# A minibinder for a Lactobacillus type II secretion system protein

Target sequence: MALAIACIALTTTVQICSQIRAIQQAEAYRADNALASYMLKQTKEPTVIVHDHRYHLTKNGDLYDEKTKQICPLK

Starting binder: EFLFLFFLFFRKRQKRIIKKIKKILRKILEEFEKKIKKIVKKVIEEIKKKKKKGKKSKKEVKISKQKLAQKISDEFRKKLNEAVEKIIASALL

Predicted starting complex, target first:
């Protein structure tokens, strides 16, 4: 009984920490996207580099991440 | 039977913690977005003044802008990590 409860508690602890770090990474990336978008709009520079990702604005005004080759969601 | 109930209890607790951390981190992101607009605008105007007076070349202005972006991103990531560590500590009792 006690061993099984300890295993459940340990497993759930590992799962929650993993989920928290994933959310942290996603929020950090969204912040980088917002920063890059604002800097490109204000500076009229063709590209900006934030944390090893290179960004530019498309013709539609969307933010493009050249490293992932995807359009970034600006929410 | 008792193990299943413990599993459901921990799952419900886990969902509450995740909901709380999403809320806190979203608030931090919103505050960051407001600060970005103010800081970037002020620093870019300062850089423009130095370029206009001939104190900085076009290459130096570009490097200064890149350093600003990196500094702001580093500062935000630090604040996120501090917030996450606080929540993890309080949530784990």
């Amino acid at each position: 009984m006690a061993l099984a409860i300890a295993c459940i508690a340990l497993t759930t602890t590992v799962q929650i920490c993993s989920q928290i770090r994933a959310i942290q990474q996603a929020e950090a990336y969204r912040a980088d996207n917002a920063l890059a978008s604002y800097m490109l709009k204000q500076t009229k520079e063709p590209t900006v580099i934030v944390h090893d990702h290179r960004y530019h604005l498309t013709k539609n005004g969307d933010l493009y991440d050249e490293k992932t080759k995807q359009i970034c969601p600006l929410k | 039977e008792f193990l299943f109930l413990f599993f459901l209890f921990f799952r419900k607790r886990q969902k509450r913690i995740i909901k709380k951390i999403k809320k806190i981190l979203r608030k931090i992101l919103e505050e960051f977005e407001k600060k970005i607009k103010k800081i970037v605008k002020k620093v870019i105007e300062e850089i423009k003044k130095k370029k206009k007076k001939g104190k900085k070349s076009k290459k130096e202005v570009k490097i200064s802008k890149q350093k600003l972006a990196q500094k702001i991103s580093d500062e935000f990531r630090k604040k996120l990590n501090e917030a996450v560590e606080k929540i993890i500590a309080s949530a784990l009792l």

Every structure and binding effect described here is inferred by computation, and none has been measured.

## The middle of the binder's first helix

Would changing isoleucine 18 to leucine make this binder worse at binding the target, or better? Neither, by prediction, so the starting design remains the current lead. Both side chains rest against the target's Ile16 and Gln19, and leucine trades Ile23 for Ile20. The binder's Gln14 moves its hydrogen bond from target Gln19 to the backbone of Thr12. These look like even exchanges.

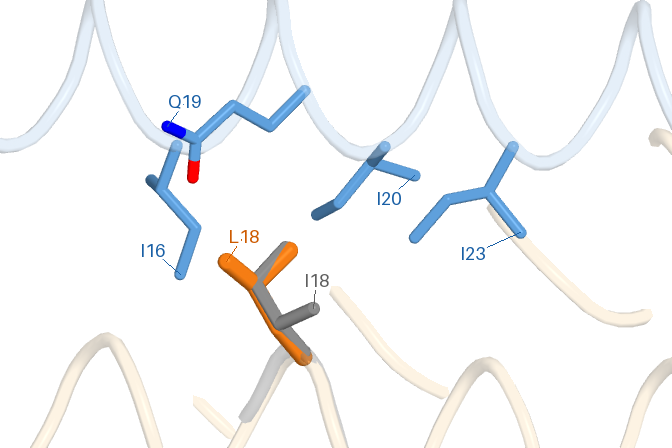
Isoleucine 18 (gray) to leucine (orange), with target Ile16, Gln19, Ile20 and Ile23 in blue. Throughout, dashed lines are the polar contacts of just the one model drawn; the text follows the consensus of the predictions, so the two can differ.

If leucine 25 to glutamate were the only difference from the current lead, would binding remain the same? No, it is predicted to decrease, and leucine stays. Leucine lies against the target's Glu27. Glutamate also reaches target Ile23, but it sets a negative charge beside Glu27, and repulsion is the likely cost. The binder's Leu80 also loses contact with target Glu27 and Ala28.

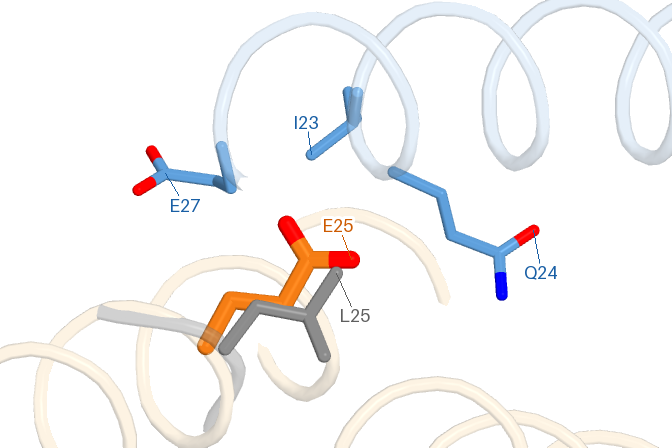
Leucine 25 to glutamate, with target Ile23, Gln24 and Glu27.

How would isoleucine 21 to threonine change the binder's engagement with the target? It greatly strengthens predicted engagement, and this design becomes the current lead. Isoleucine touches the target's Ile20, while the smaller threonine touches both Ile20 and Ile23. Binder Leu25 gains target Ile23 and binder Val84 gains target Arg21, although binder Ile18 leaves target Ile16. Threonine shows no hydrogen bond to the target, so the benefit may come from letting the helices settle together.

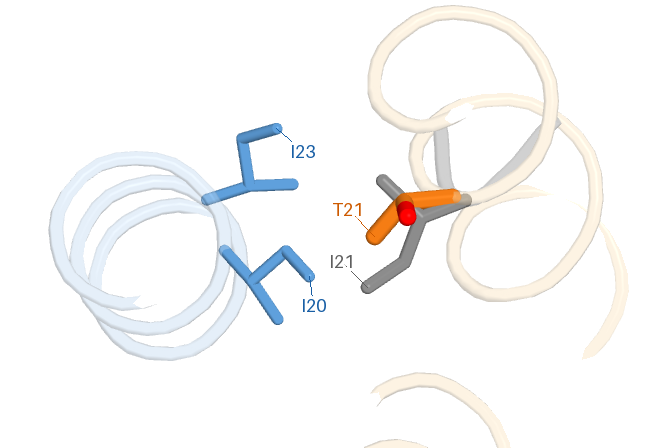
Isoleucine 21 to threonine, with target Ile20 and Ile23.

Suppose we are deciding whether to order the lysine 22 to arginine variant: does it bind better or worse? Neither; predicted binding is about the same, and lysine stays. Either side chain leans on the target's Ile23. Binder Arg26 gains a salt bridge to target Glu27, and binder Gln66 settles against target Ile49, without evident benefit.

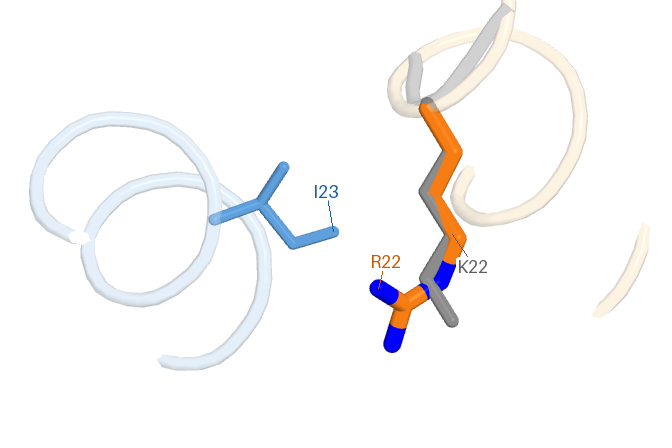
Lysine 22 to arginine, with target Ile23.

## The binder's tail and second helix

Which direction does affinity move with leucine 92 to histidine? Upward, as computed, and the substitution joins the current lead. Leucine touches the target's Thr13, whereas histidine finds no lasting partner. Next door, binder Leu93 takes up target Thr13 and Ile16, so the gain may come from a rearranged tail. The salt bridge from binder Arg26 to target Glu27 also appears, while binder Val84 and Ile88 release target Arg21 and Ile20, respectively.

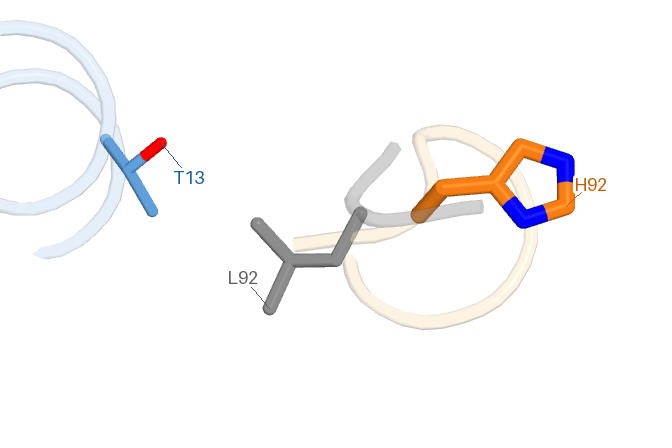
Leucine 92 to histidine, with target Thr13.

Hypothetically, would glutamine 70 to asparagine make binding worse or better? Neither is predicted, and glutamine stays. The shorter amide keeps the hydrogen bond to the backbone of target His51 but loses the bond to its side chain, which binder Asp74 picks up, perhaps in compensation. Hydrogen bonds from binder Lys37 to target Tyr38 and from binder Gln66 to target Ile49 also disappear.

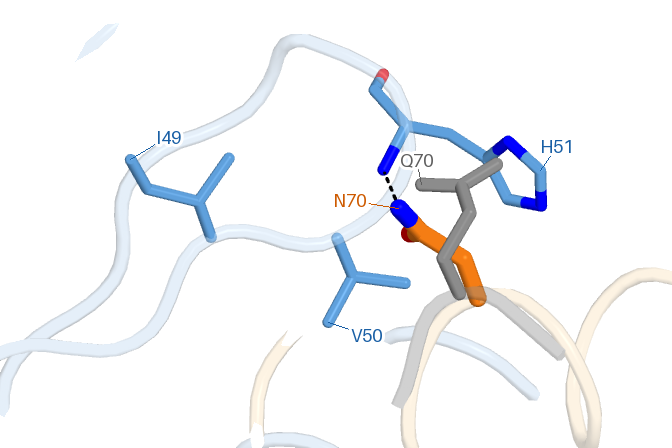
Glutamine 70 to asparagine, with target Ile49, Val50 and His51.

If we changed only leucine 93 to asparagine, would binding remain the same? No, it is expected to fall, so we keep leucine. In the current lead it covers the target's Thr13, Ile16 and Cys17, while asparagine makes no stable contact. Nothing else shifts at the interface, which suggests that this largely nonpolar patch rewards a hydrophobic partner.

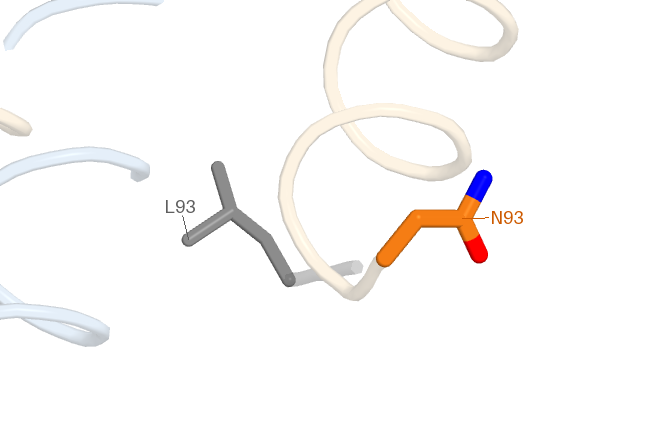
Leucine 93 to asparagine, with the earlier binder overlaid on the new pose.

## Along the target's long helix

How would isoleucine 17 to valine, together with leucine 68 to isoleucine, change engagement? They leave modelled engagement about unchanged, and neither is kept. Valine, though a carbon shorter, still reaches the target's Ile16. Binder position 68 has no persistent contact with the target in either form.

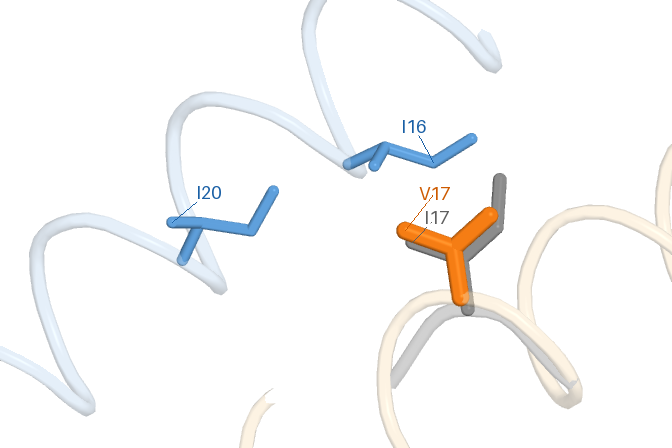
Isoleucine 17 to valine, with target Ile16 and Ile20.

Say we order lysine 22 to tyrosine combined with lysine 37 to arginine: should we expect better or worse binding? Neither; the prediction is about level, and both lysines stay. Position 22 still meets the target's Ile23, as lysine and arginine do. Arginine 37 remains against target Tyr38, though the backbone hydrogen bond to it is lost.

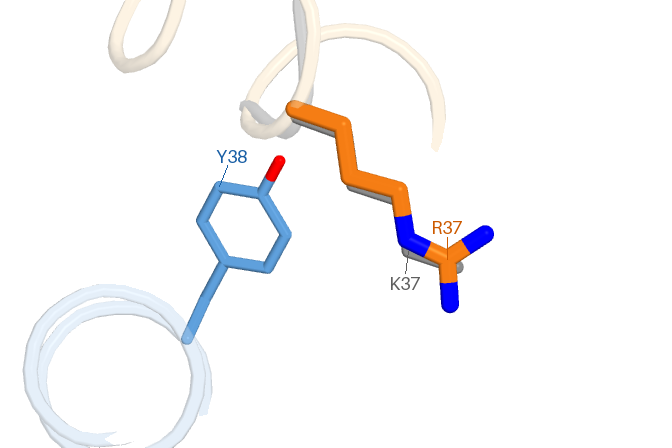
Lysine 37 to arginine, with target Tyr38.

Which way does affinity move with phenylalanine 6 to asparagine? Predicted affinity stays put, and so does the current lead. The small amide touches the target's Ile5 as the ring does, and binder Phe2 now joins it there, possibly making up for the lost nonpolar surface.

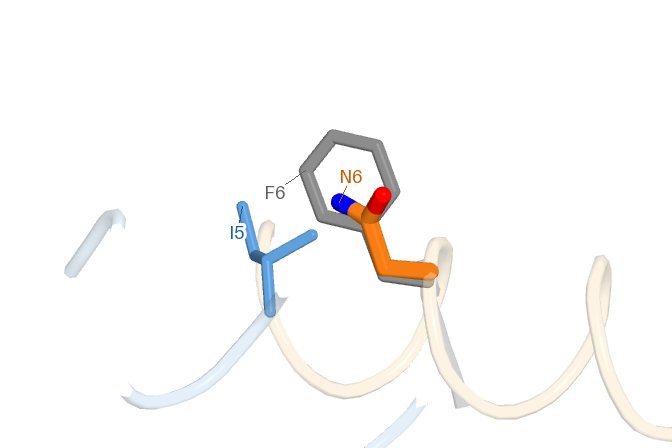
Phenylalanine 6 to asparagine, with target Ile5.

Would phenylalanine 6 to leucine, paired with phenylalanine 7 to tryptophan, make the binder worse or better? Neither, as modelled, so this step is set aside. Leucine keeps the contact with target Ile5, and tryptophan lies against target Ile8, which binder Phe7 only grazes. Fuller contact at this end seems to add little.

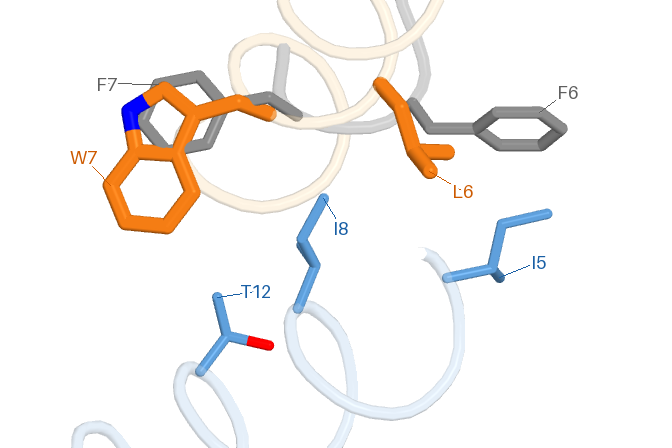
Phenylalanine 6 to leucine and phenylalanine 7 to tryptophan, with target Ile5, Ile8 and Thr12.

If phenylalanine 76 to isoleucine were the sole substitution, would binding remain the same? Yes, it is predicted to stay about the same, and phenylalanine is retained. Both residues cover the target's Ala31, whose small methyl group apparently needs no aromatic partner.

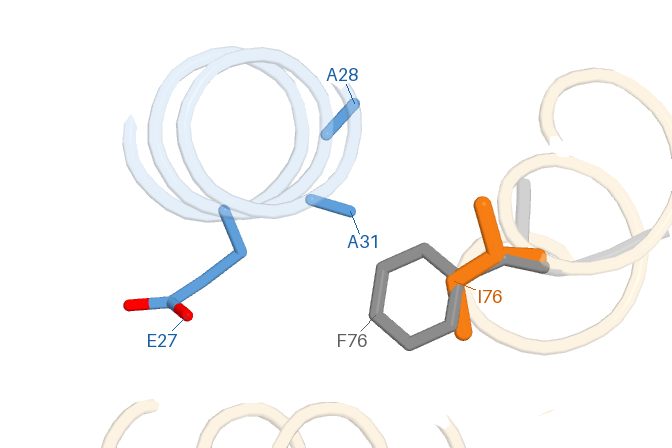
Phenylalanine 76 to isoleucine, with target Glu27, Ala28 and Ala31.

## Around the target's strand and Tyr38

What would glutamine 66 to serine, with asparagine 81 to aspartate, do to engagement? Computed engagement is essentially unchanged, and neither is carried forward. Serine gives up glutamine's contact with target Val48 and its hydrogen bond to the Ile49 backbone. Aspartate hydrogen-bonds to target Gln24, which asparagine only brushes. Binder Asp74 gains a bond to target His51, while binder Arg26 and Lys37 lose their polar links to target Glu27 and Tyr38. Gains and losses may cancel, or each may matter little.

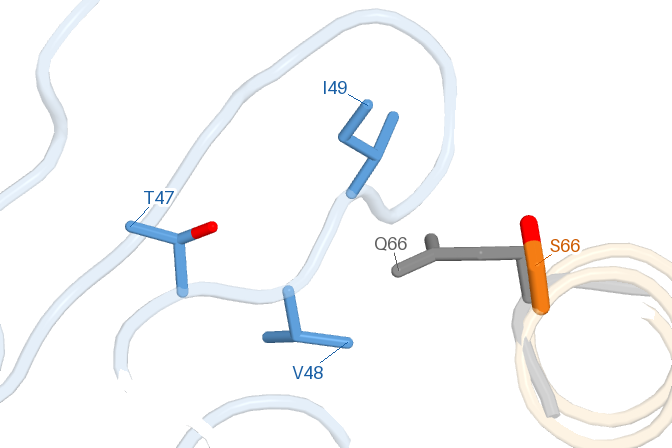
Glutamine 66 to serine, with target Thr47, Val48 and Ile49.

If we order lysine 37 to proline together with aspartate 74 to lysine, does the variant bind better or worse? Better; predicted binding improves, and both enter the current lead. Proline stays against the target's Tyr38 without lysine's backbone hydrogen bond, and binder Ile36 and Lys41 close in on the same ring. Position 74 goes from grazing target His51 to having no regular partner. Binder Glu33 gains a salt bridge to target Lys75, and binder Arg77 loses its hydrogen bond to target His51. Proline can bend a helix, which might improve the fit around Tyr38, but this step cannot credit either substitution alone.

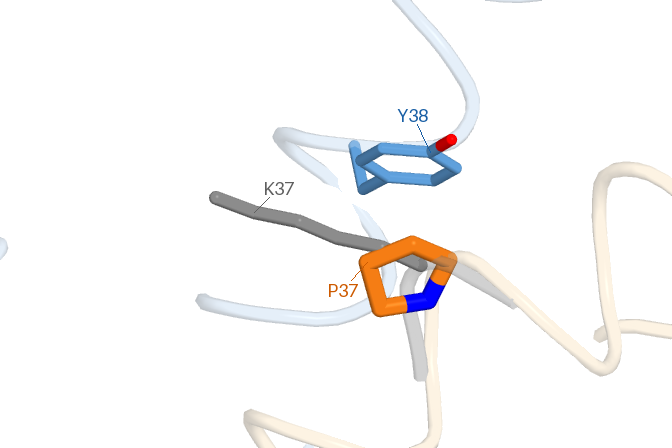
Lysine 37 to proline, with target Tyr38.

## Near the binder's two ends

Where does affinity go with isoleucine 87 to phenylalanine? Nowhere much, by prediction, and isoleucine stays. The ring rests on the target's Ile20, which isoleucine scarcely reaches. Meanwhile binder Leu93 slips off target Thr13, and binder Arg26 and Glu33 lose their salt bridges, perhaps offsetting any gain.

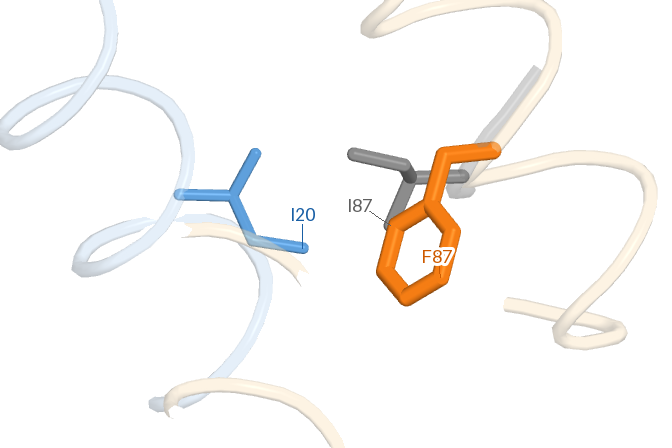
Isoleucine 87 to phenylalanine, with target Ile20.

Would trimming leucine 3 to alanine make binding worse or better? Neither, as computed, so the current lead stands. Leucine sits against the target's Ala4, whereas alanine only skims target Met1 and Ile8. The distant salt bridge from binder Glu33 to target Lys75 also goes, suggesting that neither contact is essential.

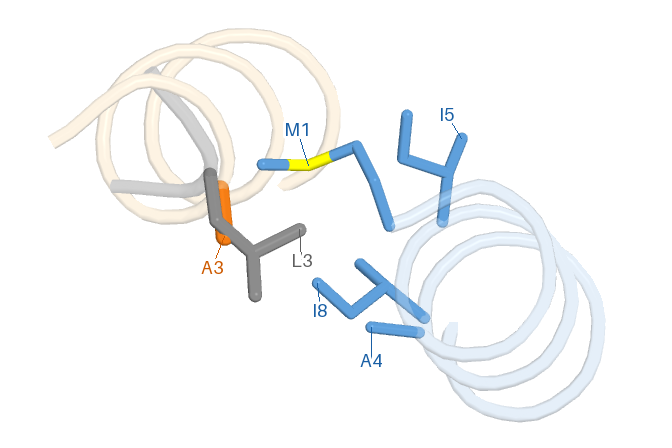
Leucine 3 to alanine, with target Met1, Ala4, Ile5 and Ile8.

## The whole interface

The best design carries isoleucine 21 to threonine, lysine 37 to proline, aspartate 74 to lysine and leucine 92 to histidine. It is predicted to bind far better than the start, with a confidently modelled interface.

Final binder: EFLFLFFLFFRKRQKRIIKKTKKILRKILEEFEKKIPKIVKKVIEEIKKKKKKGKKSKKEVKISKQKLAQKISKEFRKKLNEAVEKIIASAHL

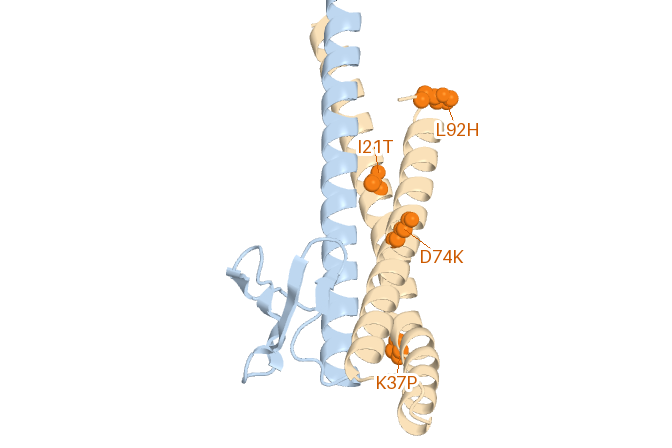
The final complex, with the target pale blue, the binder pale orange and the substituted side chains as orange spheres.

So what does this target want? The predictions favor two helices presenting a mostly nonpolar face to its long helix. The clearest preferences are a compact threonine at binder position 21 against target Ile20 and Ile23, and a hydrophobic residue at 93 over target Thr13, Ile16 and Cys17, with histidine preferred to leucine at binder position 92. Binder Pro37 and Lys74 are favored as a pair, accompanied by fuller packing around target Tyr38.

Binder Phe10, Leu29, Ile36, Val40 and Leu80 extend the nonpolar face, and binder Lys65 and Arg77 pair with target Glu45 and Asp32, though none of these is tested by substitution. Binder positions 3, 6, 17, 18, 22, 70, 76 and 87 tolerate the alternatives tried. The predictions advise against a negative charge at binder position 25, beside target Glu27, and against a small polar residue in place of binder Leu93.